# Side-chain replacements in a minibinder against a stage 0 sporulation protein A homolog

Target, a stage 0 sporulation protein A homolog from Eubacteriales: MGDEALRLIRVAIVEDDPKAVELLRSYLDRYEKSAGVTVEVTVYADGAEAVECYTPIYDVLLLDIEMPHLDGMSAAGRIRAVDPDVIMIFITNMAKYAIKGYEVGALDFVLKPVSYFAFALKMDKVVATLQSREQRSLLVPTEDGMLRLSTHGITYIEVIDHQLQIHTAGRVYTMPGTLSGMEETLAGANFARCNKGYLVNLRHVAEIKGNFAVVGGEQLLISRRRREEFLAAVAAYYGGGGR

Starting minibinder, 94 residues: HRRFDRVRRVIRAMMRENPGNPEFRAFLQRILDAIDNFRDGGDDFRRFIRSLIRPLRAALDRLQQSMDSDDDDERKFRRVQYLREIIYLLRAML

The site lay mainly on target strands and loops, with nonpolar patches at Ile160, Tyr198, Phe212 and Leu221 among charged side chains. The binder faced it chiefly with helices 3 and 4 and their connecting loop. Residues numbered above 150 belong to the target, and all others to the binder.

All structures and effects described here were computed, and none was measured. Each mutant was built on and compared with the template, the best design up to that point.

## Glu74Asp

Predicted binding was improved, and this mutant became the template. The shorter acid in helix 4 kept the salt bridge to Lys196, perhaps holding it with less flexibility. Elsewhere, Arg84 exchanged a hydrogen bond to the Gln219 backbone for one to Tyr156.

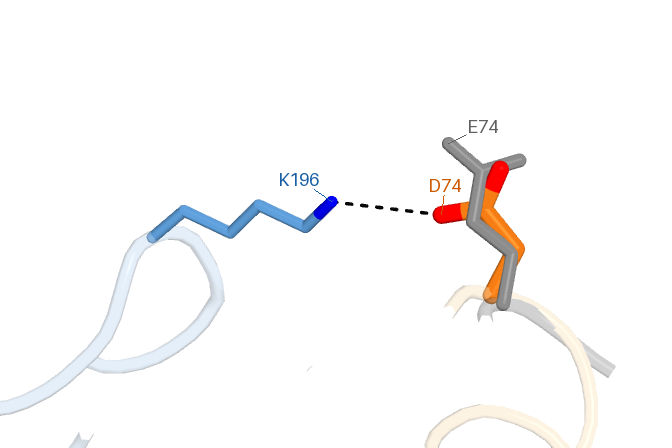
Glu74Asp beside Lys196, with the old side chain gray, the new one orange and the target blue. Throughout, dashed lines are the polar contacts of just the one model drawn; the description keeps to bonds found in a majority of the models.

## Ala59Arg/Ser69Gly/Tyr82Arg

This combination was predicted to be damaging. The binder shifted, loop residue 69 lost its backbone hydrogen bond to Arg224, and Arg82 replaced none of the tyrosine's contacts with Ile160 and Asp161. Position 59 made no steady contact before or after.

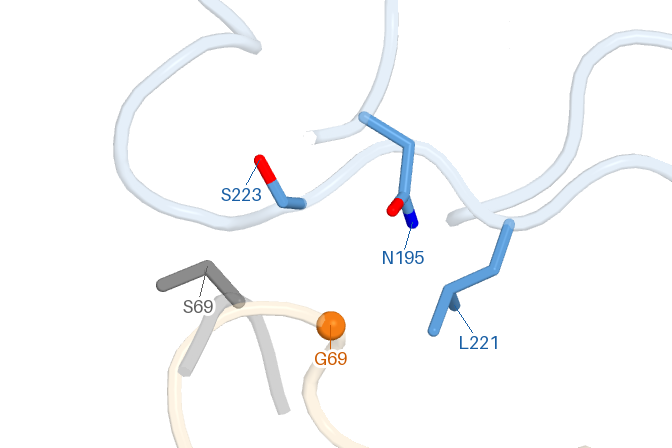
Ser69Gly near Asn195, Leu221 and Ser223, with the old binder laid onto the new pose.

## Gln64Leu/Ser69Gly/Phe77Val

Predicted binding was reduced. Leu64, in helix 3, still lay against Phe212 but could not hydrogen-bond to the Gln219 backbone. Gly69 kept the backbone bond to Arg224. Val77, in helix 4, touched Tyr198 and Leu221 but left Asn195 and Gly197, and the unchanged Tyr82 lost Asp161.

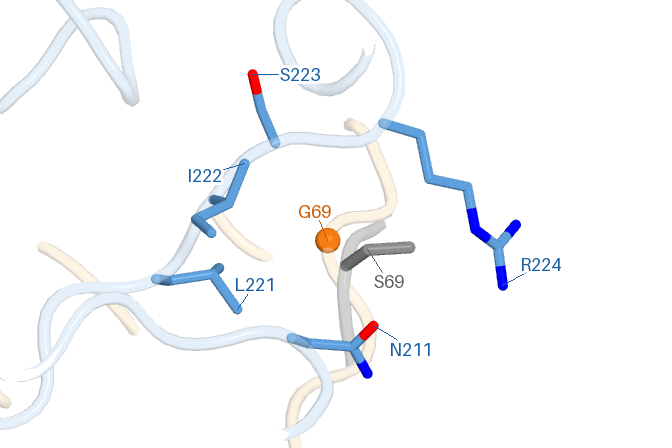
Ser69Gly beside Asn211 and target residues Leu221 to Arg224.

## Arg6His/Phe77Ile/Glu85Asn

These replacements were predicted to be severely damaging. His6, in helix 1, lost the hydrogen bond to Thr174, and Ile77 only grazed the surface the phenyl ring had covered. Asn85, in helix 4, rested on Ile160 instead of bonding to Gln165. The three losses may have added up.

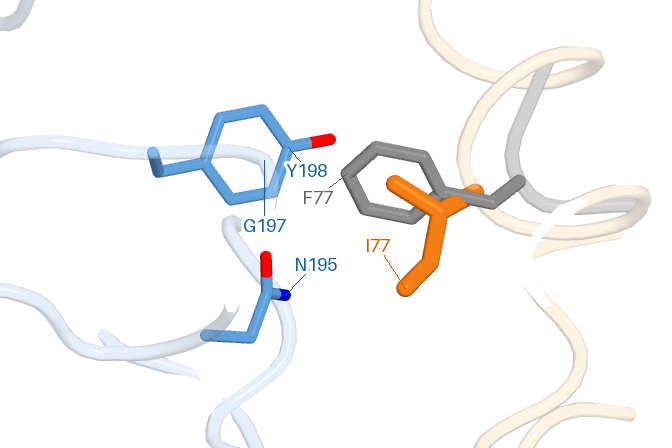
Phe77Ile beside Asn195, Gly197 and Tyr198.

## Arg6Lys/Asp72Glu/Asp74Leu

Predicted binding fell sharply, and no reliable complex emerged. Leucine could not preserve the salt bridge from position 74 to Lys196, a plausible cause, although the Arg6 bond to Thr174 was also at stake. Asp72 had made no steady contact.

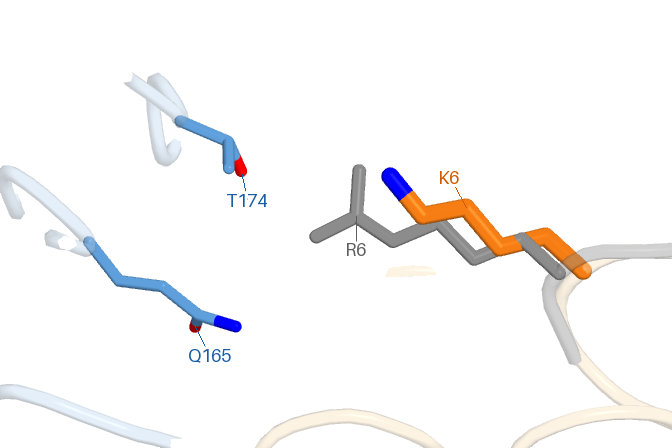
Arg6Lys near Gln165 and Thr174, with the mutant laid onto the template's pose.

## Gln64Asn/Met67Ile/Tyr88His

Predicted binding was greatly reduced, leaving the binder's position uncertain. In the template, Gln64 had reached Phe212 and Gln219, Met67 had brushed Leu221, and Tyr88 had engaged Arg171 and Val172. Shorter side chains may have weakened both ends of the interface together.

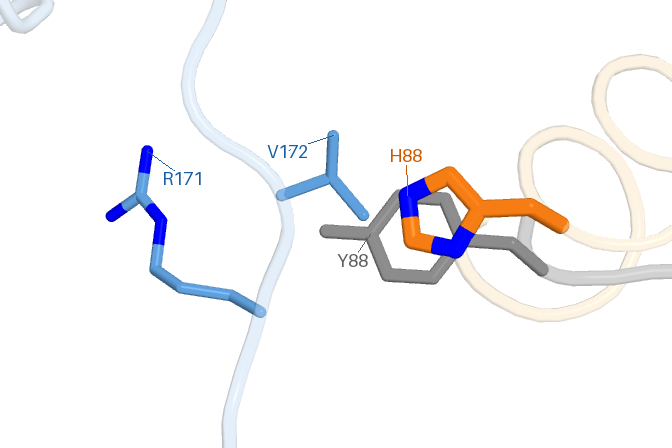
Tyr88His beside Arg171 and Val172.

## Asp72His/Val80Ile/Tyr82Glu

The mutant was predicted to be strongly damaging and had no dependable pose. Tyr82 had covered Ile160 and hydrogen-bonded to Asp161, whose charge would probably repel a glutamate. Val80 had only skimmed Tyr198, and Asp72 lacked a steady partner.

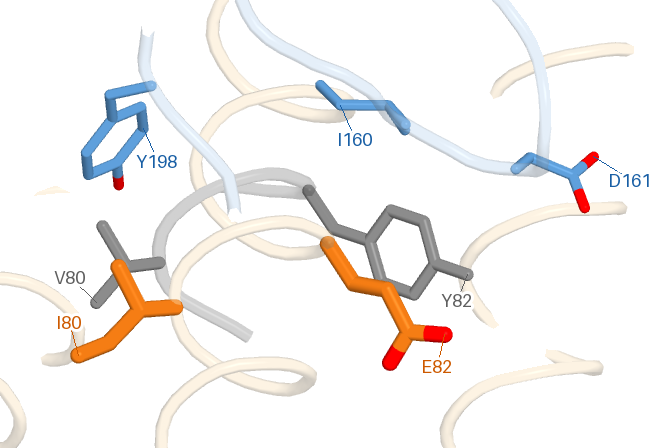
Tyr82Glu and Val80Ile with Ile160, Asp161 and Tyr198.

## Leu60Val/Asp71Lys/Asp72Asn

A large loss of binding was predicted, with no trustworthy pose. The old contacts did not explain it, as Leu60 and Asp71 had only brushed Glu218 and Leu221, respectively. Making the start of helix 4 more positive may have been unfavorable near Lys196, Arg224 and Arg225.

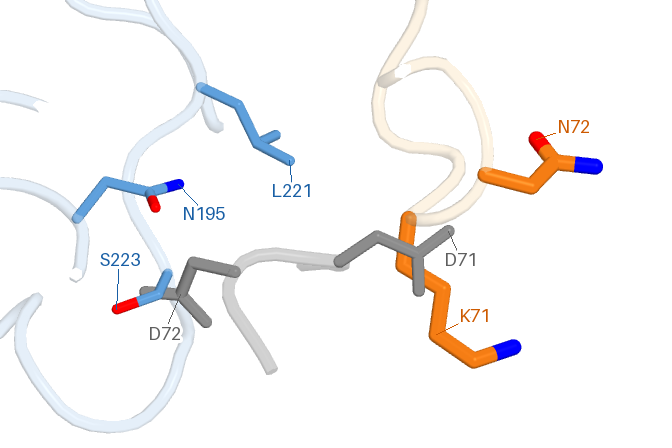
Asp71Lys and Asp72Asn near Asn195, Leu221 and Ser223.

## Arg6Gln/Gln64Arg/Phe77Val/Tyr82Val

Predicted binding was much reduced, and the binder could not be placed reliably. All four original residues had contacted the target. Two aromatic rings, over Tyr198 and Ile160, gave way to small valines, but no single replacement could be blamed.

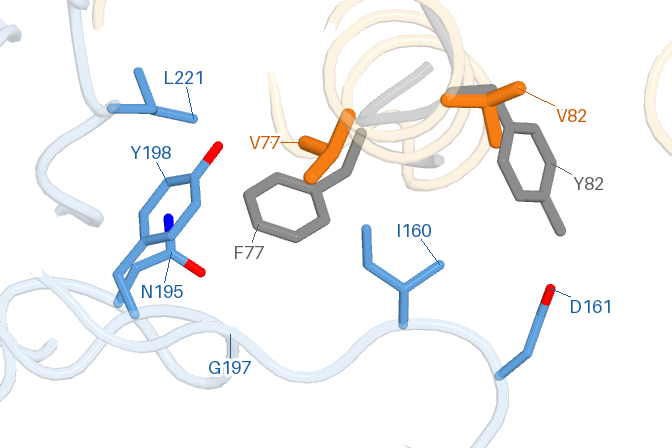
Phe77Val and Tyr82Val near Ile160, Asp161, Tyr198 and Leu221, with the mutant laid onto the template's pose.

## Asp70Glu/Gln81Val/Arg84Tyr/Tyr88Met

This set was predicted to be highly damaging and yielded no credible complex. Gln81 had bonded to Glu158 and the Val159 backbone, and Arg84 to Tyr156, Glu158 and Tyr198. Valine and tyrosine probably could not sustain this polar network on helix 4. The contacts of Asp70 with Arg224 and Tyr88 with Val172 were also at risk.

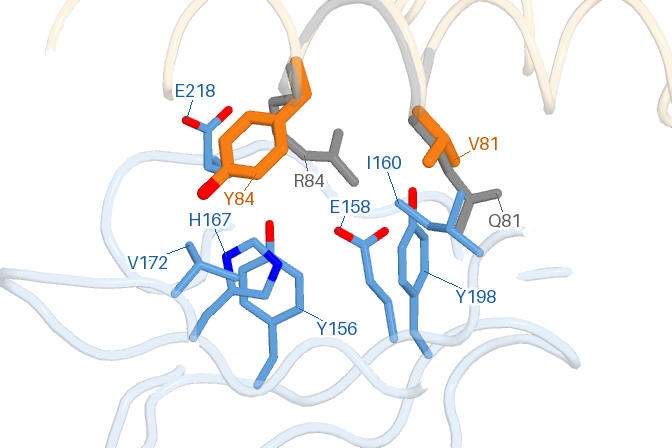
Arg84Tyr and Gln81Val near Tyr156, Glu158, Ile160 and Tyr198, with the mutant laid onto the template's pose.

## Tyr88His

Alone, this replacement reduced predicted binding. Histidine still touched Val172 but lost both the hydrogen bond to its backbone and the packing against Arg171. The longer, hydroxyl-tipped ring apparently suited this end of helix 4 better.

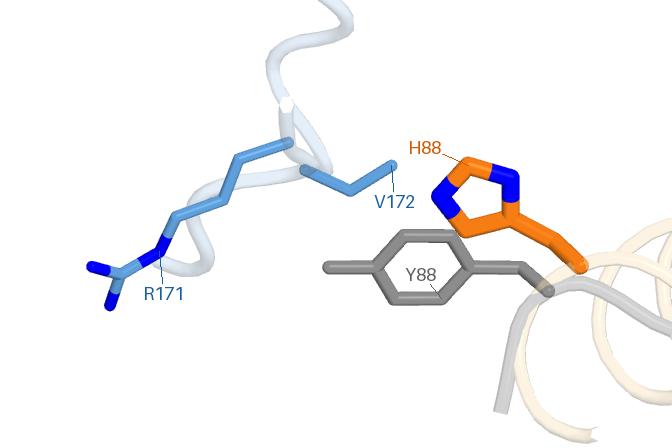
Tyr88His with Arg171 and Val172.

## Phe77Val

This replacement was predicted to be damaging by itself. Valine retained Tyr198 but no longer reached Asn195 or Gly197. Gln81 picked up contacts with Gly197 and Tyr198, and Met67 with Leu221, apparently without fully compensating in this template.

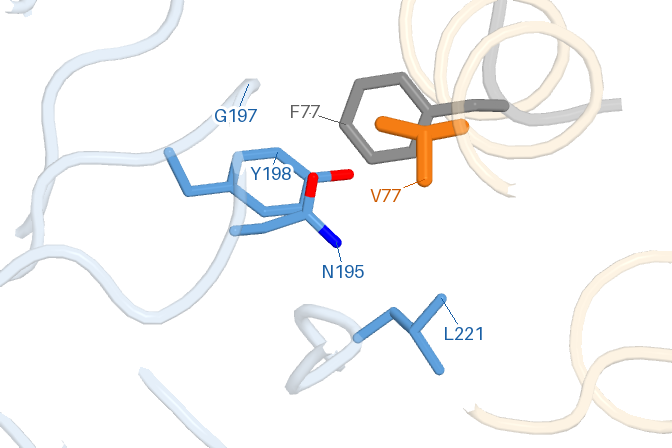
Phe77Val among Asn195, Gly197, Tyr198 and Leu221.

## Asp44Gly/Gln64Leu/Tyr82Arg

Together these were predicted to be advantageous, and the mutant became the template. Arg82 formed a salt bridge with Asp161, as did the unchanged Arg78, although Glu17 now lay near that like charge. Leu64 kept the nonpolar contact with Phe212, and position 44 had no steady partner. Charge pairing may have helped, but Tyr82Arg and Gln64Leu had each appeared in a less favorable mutant, so any benefit seemed to depend on context.

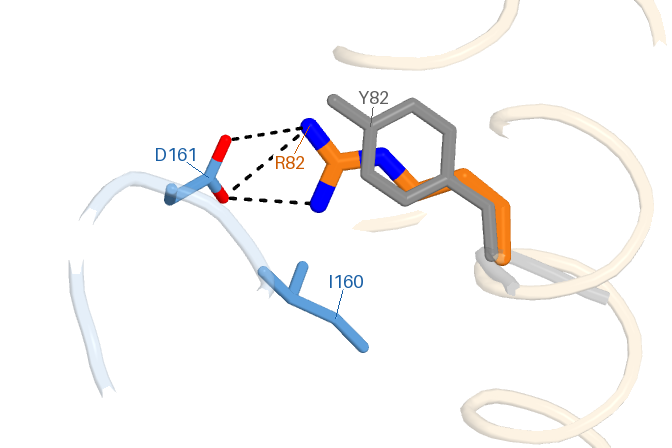
Tyr82Arg beside Ile160 and Asp161.

## Arg2Pro

Predicted binding was essentially unchanged, and the template was retained. Neither residue steadily contacted the target, and the first turn of a helix often accommodates proline.

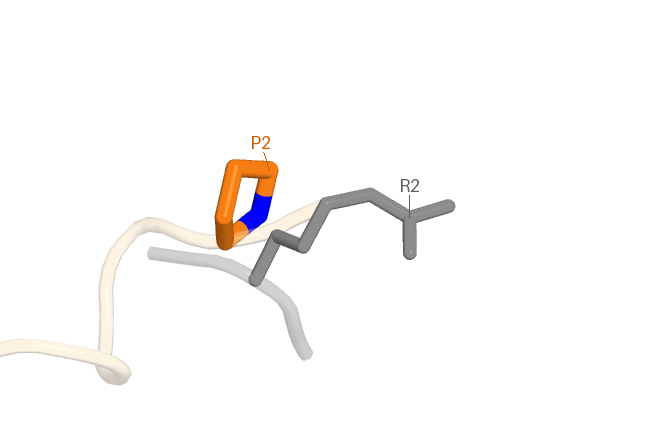
Arg2Pro, with no target residue close enough to be drawn.

## Ser69Ile/Asp71Tyr/Phe77Tyr/Arg84Lys

Predicted binding dropped steeply, with no well-defined pose. Lysine kept the charge at position 84 but lacked the guanidinium group that had linked Tyr156, Glu158 and Tyr198. Larger side chains at 69, 71 and 77 might also have crowded Arg224, Leu221 and Tyr198.

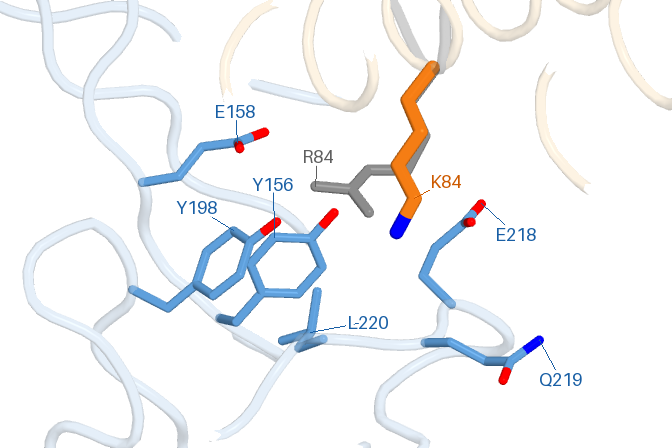
Arg84Lys near Tyr156, Glu158, Tyr198 and Glu218, with the mutant laid onto the template's pose.

## Ser69Gly

The replacement was predicted to be tolerated, with no clear gain, and was not carried forward. Glycine gave up packing against Asn211 and Arg224 but kept the main-chain hydrogen bond to Arg224, suggesting that the serine side chain was dispensable.

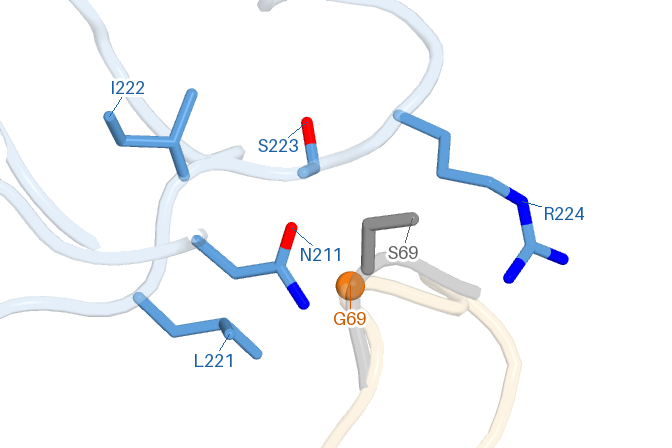
Ser69Gly with Asn211 and target residues Leu221 to Arg224.

## Ser69Gly/Asp70Ser/Phe77Val/Glu85Leu

Predicted binding was improved, making this the new template. Leu85 packed against Ile160, which glutamate had hardly touched, while Val77 lay on Tyr198 and Leu221, and Met67 gained Phe212 and Leu221. Ser70 lost the salt bridge to Arg224, but Asp68 formed one, and Gly69 kept its backbone bond. Arg78 lost Asp161.

On their own, Ser69Gly had been neutral and Phe77Val unfavorable, the latter in an earlier template. The gain therefore probably arose from Glu85Leu, Asp70Ser or the combination.

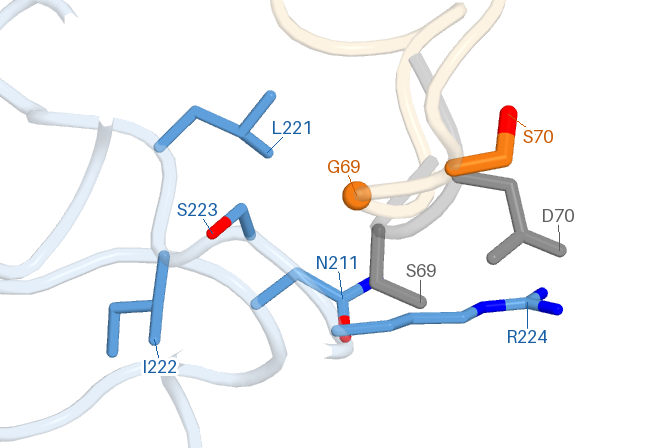
Ser69Gly and Asp70Ser beside Asn211 and target residues Leu221 to Arg224.

## Arg57His/Gly69Lys/Arg82Lys/Arg84Met

These replacements were predicted to be very damaging, and no reliable pose remained. Arg57, in helix 3, and Arg84 had both paired with Glu218, and losing both charges was a likely cause. The replacements at 69 and 82 could also have disturbed the bonds to Arg224 and Asp161.

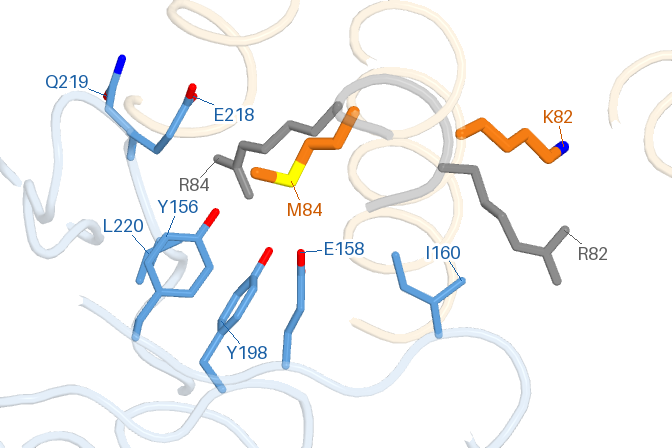
Arg84Met and Arg82Lys near Glu158, Ile160, Tyr198 and Glu218, with the mutant laid onto the template's pose.

## The resulting design and what the target favored

The best design carried Asp44Gly/Gln64Leu/Ser69Gly/Asp70Ser/Glu74Asp/Tyr82Arg/Phe77Val/Glu85Leu. Its interface was modelled with confidence, and its predicted binding was far better than that of the starting design.

Final sequence: HRRFDRVRRVIRAMMRENPGNPEFRAFLQRILDAIDNFRDGGDGFRRFIRSLIRPLRAALDRLLQSMDGSDDDDRKVRRVQRLRLIIYLLRAML

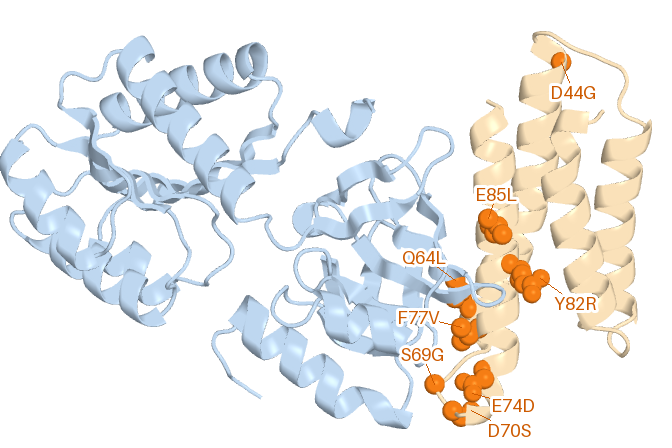
The final complex, with the target pale blue, the binder pale orange and side chains that differ from the start as orange spheres.

The predictions favored charges matched to each part of the site: Arg57 and Arg84 at Glu218, Arg82 at Asp161, and aspartates at 68, 71 and 74 facing Arg224, Arg225 and Lys196. Between them, they favored nonpolar side chains at 64, 67, 77 and 85, covering Phe212, Leu221, Tyr198 and Ile160. Valine served at 77 only in the final combination. Gln81 bonded to Glu158, Tyr88 to the Val172 backbone, and a small residue at 69 to the Arg224 backbone.

The predictions argued against histidine at 88 and against shrinking Phe77 in isolation. Less certainly, because these came only in combinations, they disfavored replacing Arg84, removing the acid at 74, adding bulk at 69, and placing an acid at 82 or a base at 71.